Shaping a minibinder against an ISL3 family transposase

The starting design is an 80-residue minibinder that sits against the strands of an ISL3 family transposase from Bacteroidota. Every structure and binding outcome described here is computed, not measured.

Target sequence: MNIKNILFSTQDKFKVVGVENGFDQLRIYVQSKQKNSVCPNCCMPSRKVHSYYTRTFHDLPAFGKASLLFLRSRRFYCLTDECALGVFSERFSTYFSPYKRRTSRLEKKLLNMALNAGGKPAERLCKQLSISISDTILLRLIHNAAIPEQETLTAIGVDDWAYKNRDRYGSILVDLHTRKIIDLLPDREESTLRKWLKEMPGINIITRDRYGKYQKAATKGAPQTQQVTDSKTITVRDGSSEDKATLEVNNPSTRLKETKFRY

Starting binder: QFEDKVSDSEDSVTLEVKYDGKKYTLEYLKENRVILLKDKDNDVIAAKFKDEKIPKEDVVEVLKANFDSLLEQAEEEENQ

Backbone model:
């Protein structure tokens, strides 16, 4: 078995054409096996290559070293005469999202670490794993993963989230029906949560801890809501792995008073 | 046999090669410090990284010097 074949699923259309095991990082040259790409404007395929360029991605570390992927990328001519683009960059469904410098699999792990540990603690953990990333970028990953405001929000959970080493906390807001992140607030102040709640008039239920500012914010900002202060409620799981972070927020693993309030 | 068709741009240096009746292209990507071996269809079939930038005056000779090893690497990968 060629070790280069373990980097991507056998179903994926990528191949590794060079690997360098450097002192402090792995450098890996990658090329797509696909012959064509679909124009993002007119949705018609093209096989006519306009030009080549290289995209660089950080990937999951391996063997104690950072991993850099160098992806040979193509621009194609759009073959549809009426199409205004004329030339487009190819796009991939896996690993290599447009306009990104990190693989999707790395970003997923970074998001999970930030949600579980907080911003600054996750930055320190990443450094120990040979991943150079700031807490500012980790916060941006959380904000980018949040669901846009929706008129169907009816039940939310509010809990603490650590920006820094226990010196600064914000609030994380979760949709109790979908288990997805709605928003991350910069502090735990009553006025911040109250203002947020007033912009969301359809909310009927707020799950919170016993923090007095959350109680006051909910009472003033959403006076017709039912407030639930005990995390004993068992959240029904539908089997989706995408809800793991949400389940940890709403999952009181023991139902005892020592239940974890961290997210 | 190496042909005299060399292209030097801001981003890369290319050298065309004809060997055993087949066309190849060697390309050095300056920013990424990588040498590419490409087949007649412009597909990359082997790549070799360099630890340091190759001085401009040495690039063509380094490309020539690495052709055989890159071609051997490409042939071994194709057989697996």
């Amino acid at each position: 078995m060629n070790i280069k074949n373990i980097l991507f699923s056998t179903q994926d259309k990528f191949k590794v054409v060079g690997v360098e095991n450097g002192f402090d990082q792995l450098r890996i040259y990658v090329q797509s096996k696909q012959k064509n790409s679909v124009c993002p404007n007119c949705c018609m395929p093209s096989r006519k290559v306009h030009s080549y360029y290289t995209r660089t991605f950080h990937d999951l570390p391996a063997f104690g070293k950072a991993s850099l992927l160098f992806l040979r990328s193509r621009r194609f001519y759009c073959l549809t005469d009426e199409c205004a683009l004329g030339v487009f960059s190819e796009r991939f469904s896996t690993y290599f999202s447009p306009y990104k410098r990190r693989t999707s699999r790395l970003e997923k792990k970074l998001l999970n670490m930030a949600l579980n540990a907080g911003g600054k603690p996750a930055e320190r953990l990443c450094k120990q794993l040979s991943i150079s990333i700031s807490d500012t970028i980790l916060l941006r990953l959380i904000h980018n993963a949040a669901i846009p405001e929706q008129e169907t929000l009816t039940a939310i959970g509010v809990d603490d989230w650590a920006y820094k080493n226990r010196d600064r906390y914000g609030s994380i807001l979760v949709d109790l029906h979908t288990r997805k992140i709605i928003d991350l607030l910069p502090d735990r102040e009553e006025s911040t949560l109250r203002k947020w709640l007033k912009e969301m008039p359809g909310i009927n239920i707020i799950t919170r801890d016993r923090y007095g500012k959350y109680q006051k914010a909910a009472t003033k900002g959403a006076p017709q809501t039912q407030q639930v202060t005990d995390s004993k409620t068992i959240t029904v799981r539908d089997g989706s792995s995408e809800d793991k972070a949400t389940l940890e927020v709403n999952n009181p693993s023991t139902r005892l008073k020592e239940t974890k309030f961290r997210y | 046999q190496f042909e005299d068709k060399v292209s030097d741009s801001e981003d890369s240096v290319t050298l065309e090669v004809k060997y055993d009746g087949k066309k190849y292209t060697l390309e050095y990507l300056k920013e990424n410090r990588v040498i590419l071996l490409k087949d007649k269809d412009n597909d990359v079939i082997a790549a070799k990284f360099k630890d340091e930038k190759i001085p401009k005056e040495d690039v063509v000779e380094v490309l020539k010097a690495n052709f055989d090893s890159l071609l051997e690497q490409a042939e071994e990968e194709e057989n697996q």

The binder's fifth strand pairs with the target through a backbone hydrogen bond between binder A47 and target V17. Binder V34, L36, V44, A47 and F49 gather around the target's Y29. Toward the edges, binder D43, D51 and E77 form salt bridges with target K35, R27 and K4, respectively. Every mutation below is in the binder, and each mutant is compared with the working design, the best one so far.

Once E77->R is made, the predicted interaction is badly undermined. The helix glutamate bridges to target K4 and hydrogen-bonds to target N2, whereas the mutant finds no reliable pose. Placing a positive charge near that lysine may turn attraction into repulsion.

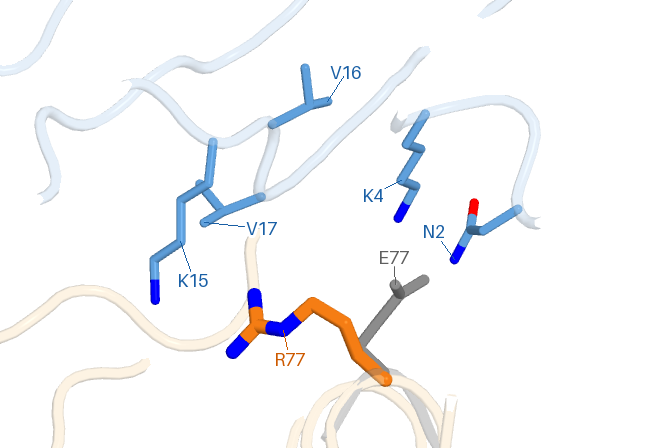
E77->R, overlaid on the earlier pose near target N2, K4 and V17, with the old side chain gray, the new one orange and target residues blue. In every panel, a dashed line is a polar contact in that particular model; only those that persist from model to model count as bonds in the text.

Applied to this binder, I45->L is predicted to help binding. The isoleucine, in the fifth strand, has no consistent contact with the target, and leucine only grazes target V17. So faint a contact hardly explains the gain. The mutant becomes the working design.

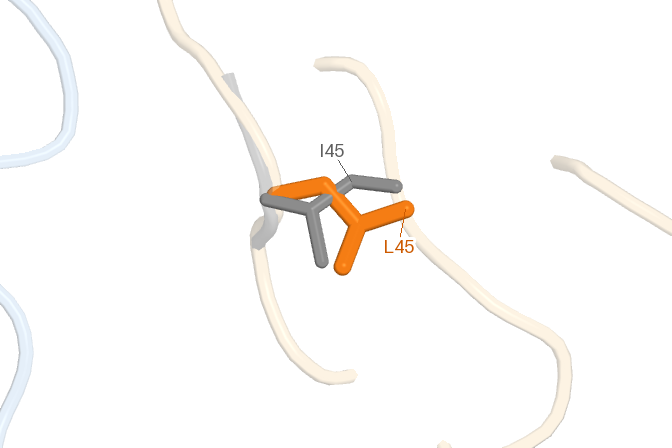
I45->L, with no target residue close enough to show.

Following N32->E, modelled binding is essentially unaltered. The loop asparagine rests on target F70, and glutamate keeps that contact while reaching target T54. The added reach and charge bring no clear benefit, so asparagine stays.

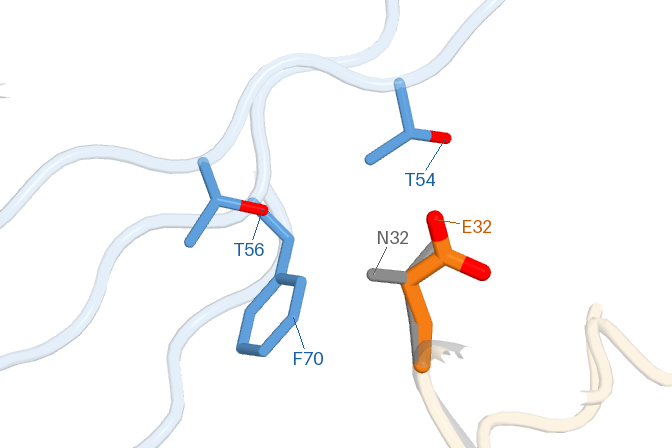
N32->E beside target T54, T56 and F70.

For the K50->Q mutant, we'd expect binding on par with the working design's. Both residues hydrogen-bond to target R27 through the backbone of this loop, which probably makes the side chain unimportant. Lysine stays.

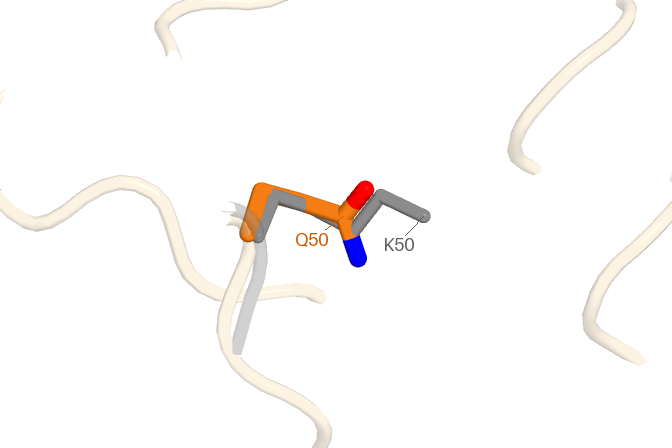
K50->Q, with no target residue near enough to draw.

With L29->Q in place, the computed interaction is preserved. This third-strand leucine brushes the target's Y29 and T54, while glutamine hydrogen-bonds to T54. Trading a light nonpolar contact for a polar one seems an even exchange, and the mutation is not kept.

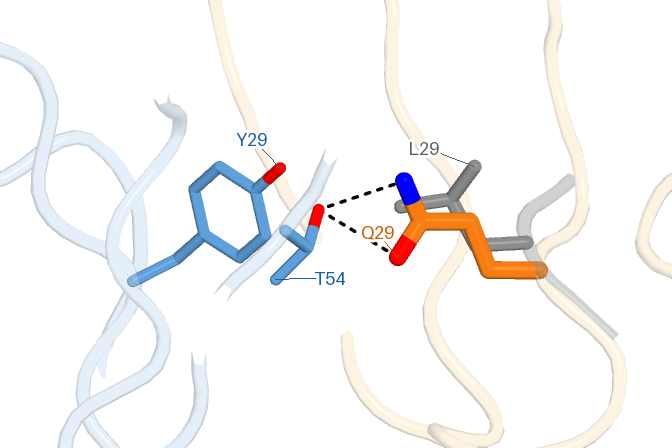
L29->Q next to target Y29 and T54.

At the same position, L29->F is predicted to be highly detrimental. Phenylalanine loses leucine's light contacts and makes no lasting ones of its own. That small loss doesn't explain the drop, though a rigid ring may fit poorly where leucine and glutamine can adapt.

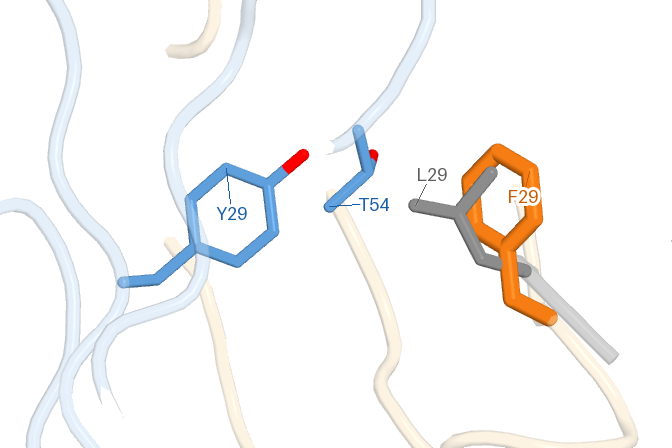
L29->F next to target Y29 and T54.

Following L36->M, predicted binding falls sharply. Methionine lies against target Y29 from the fourth strand, just as leucine does, but the backbone bond from binder K50 to target R27 disappears. A differently shaped side chain here may shift how the binder sits.

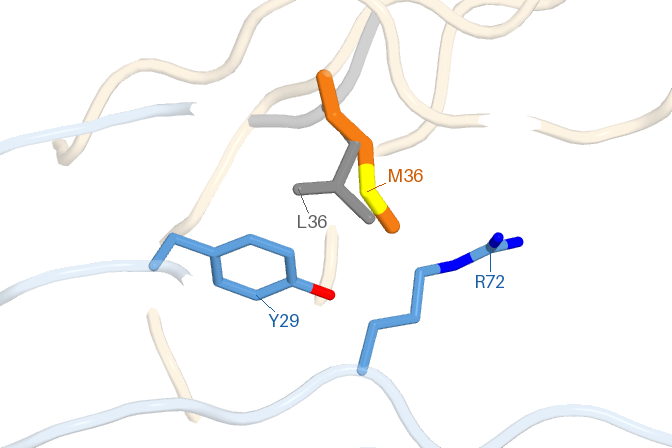
L36->M with target Y29 and R72.

For the E77->L mutant, we'd expect stronger binding. In the working design, which now carries L45, the glutamate no longer shows its original salt bridge and only skims target V16 and V17. Leucine settles against V17, and a nonpolar side chain plausibly suits that valine better than either charged one. L77 joins the working design.

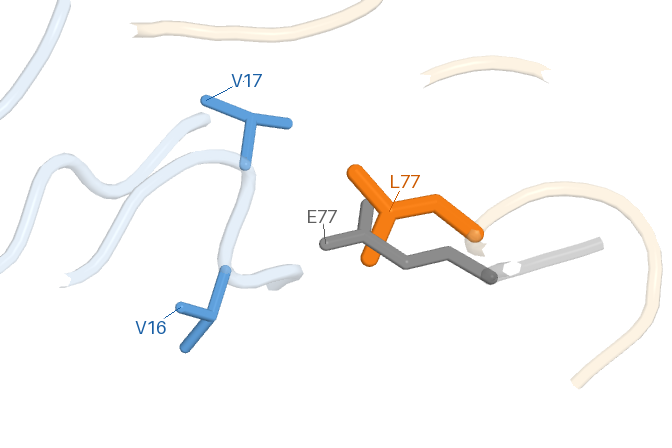
E77->L beside target V16 and V17.

Once V44->W is made, the modelled interaction is severely weakened. The loop valine nestles against target V17, Q31 and R72, with a backbone hydrogen bond to Q31. Tryptophan keeps all this and adds target Y29, V30 and L71, and new contacts appear elsewhere, including a salt bridge from binder D43 to target R72. However, binder N42 loses a hydrogen bond to R72, and binder F49 leaves target I28. The large ring may force its neighbours to rearrange, a reminder that more contact need not mean a better fit.

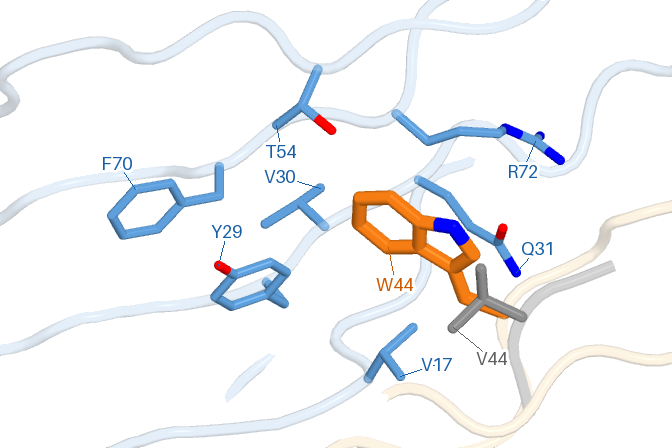
V44->W among target V17, Y29, V30, Q31 and R72.

L71->M is predicted to harm binding. Neither side chain at this helix position makes sustained contact with the target, so the interface offers no explanation. The cause could lie in the binder's own packing.

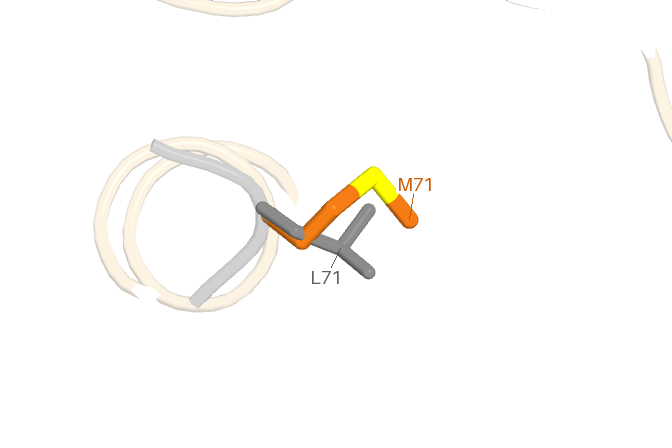
L71->M, with no target residue within drawing range.

When K50->Q is made again, now alongside L77, computed binding is unchanged. The backbone bond to target R27 persists as before, and lysine again stays.

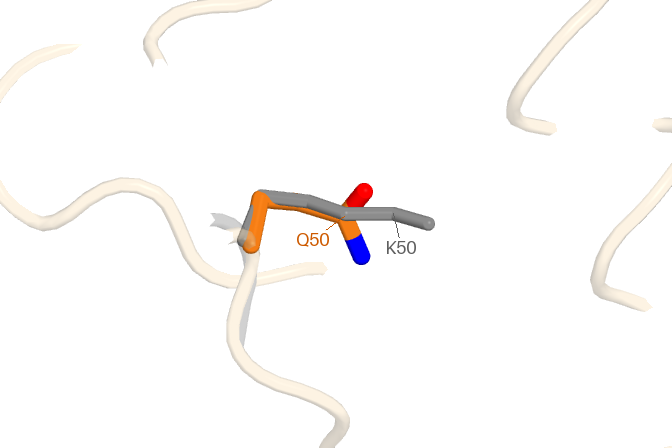
K50->Q, with no target residue close enough to appear.

For the mutant combining A46->M, A47->M and F49->L, we'd expect far weaker binding. All three sit in the fifth strand. In the working design, A46 grazes target V17, A47 pairs with it and touches target Y29, and F49 spreads across target E20, R27, I28, Y29 and F70. The mutant has no dependable pose. Methionines may crowd the strand pairing, and leucine may cover less surface than the ring, but no single mutation can be blamed.

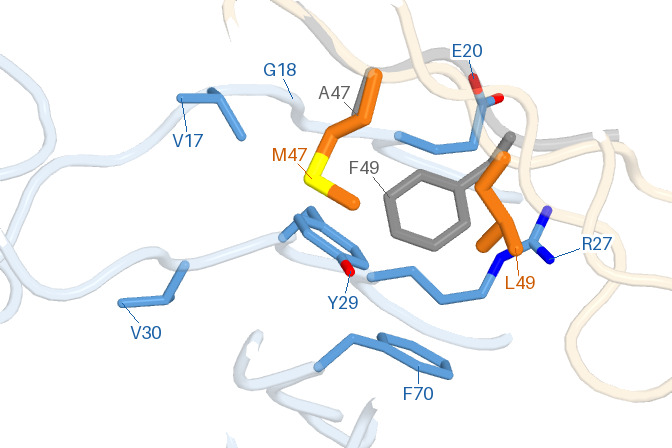
A47->M and F49->L, overlaid on the earlier pose near target V17, E20, R27, Y29 and F70.

Once L36->F is made, the predicted interaction is weakened. The ring still meets target Y29, but hydrogen bonds from binder K50 to target R27 and from binder N42 to target R72 are lost. Methionine also cost the K50 bond, suggesting that leucine's shape helps hold the surrounding interface in place.

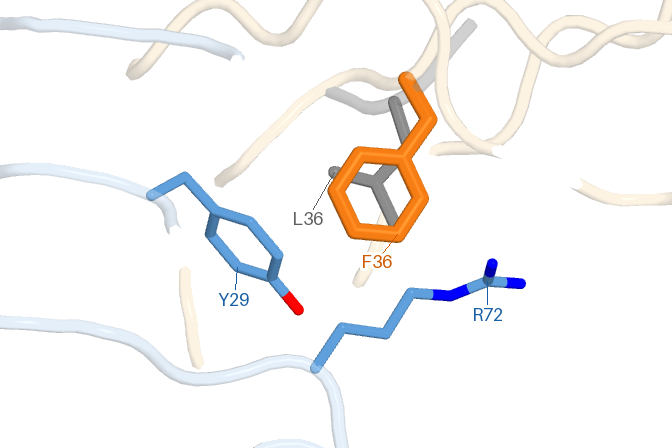
L36->F with target Y29 and R72.

Applied together, S9->T, N32->E and K38->L are predicted to benefit binding. Loop position 9 has no stable target contact before or after, and position 32 stays on target F70. In the fourth strand, K38 puts a positive charge near target R72, whereas leucine just brushes that arginine. Relief of this repulsion is a plausible cause, especially as N32->E alone was neutral earlier, but K38->L is never tested by itself. All three enter the working design.

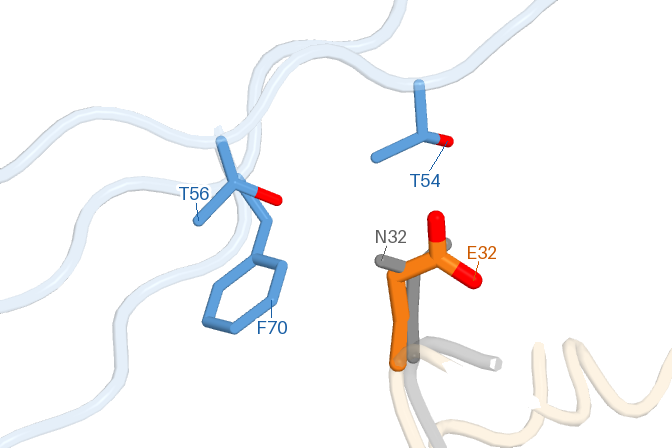
N32->E with target T54, T56 and F70.

Following K50->L, modelled binding stays about level. The backbone bond to target R27 survives, as it does with glutamine, although binder Q80 loses its hydrogen bond to target N2. Lysine is retained.

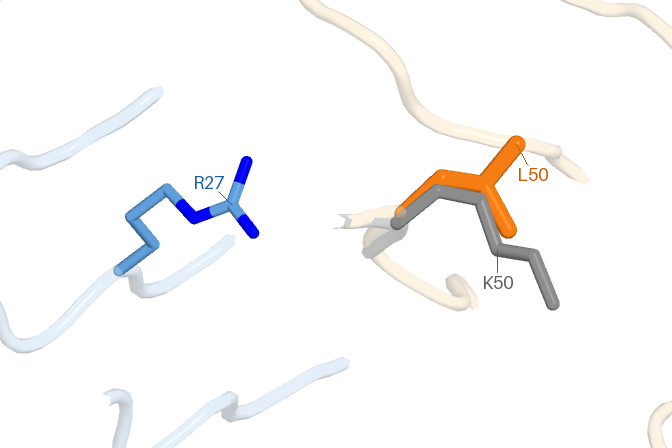
K50->L beside target R27.

The best design therefore carries S9->T, N32->E, K38->L, I45->L and E77->L. It is predicted to bind far better than the starting design, with a confidently modelled interface.

Final binder: QFEDKVSDTEDSVTLEVKYDGKKYTLEYLKEERVILLLDKDNDVLAAKFKDEKIPKEDVVEVLKANFDSLLEQAEELENQ

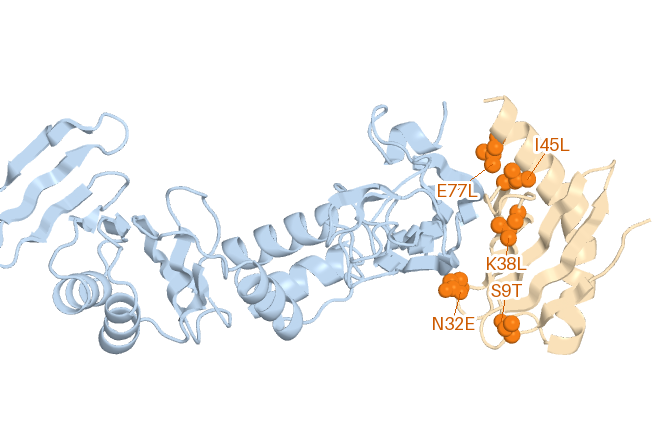
The final complex, with the target pale blue, the binder pale orange and the changed side chains as orange spheres.

For this target, the predictions favor a binder that pairs a strand with V17 and packs nonpolar side chains around Y29. In the binder, that means leucine at 36, compact valines at 34 and 44, a small alanine at 47 and an aromatic ring at 49, though V34 is never varied and the last two change only in a group. Leucine is also favored at 45 and 77, near target V17, and away from the interface at 71. Around the rim, the final model keeps backbone bonds from binder N42, V44 and K50, and the salt bridge from binder D51 to target R27. Positions 32 and 50 tolerate the alternatives tried.

The predictions argue against a bulky ring at binder positions 29, 36 or 44, methionine at 36 or 71, and remodelling 46, 47 and 49 together. They also disfavor arginine at 77 and, less certainly, lysine at 38, both of which place a positive charge near one on the target.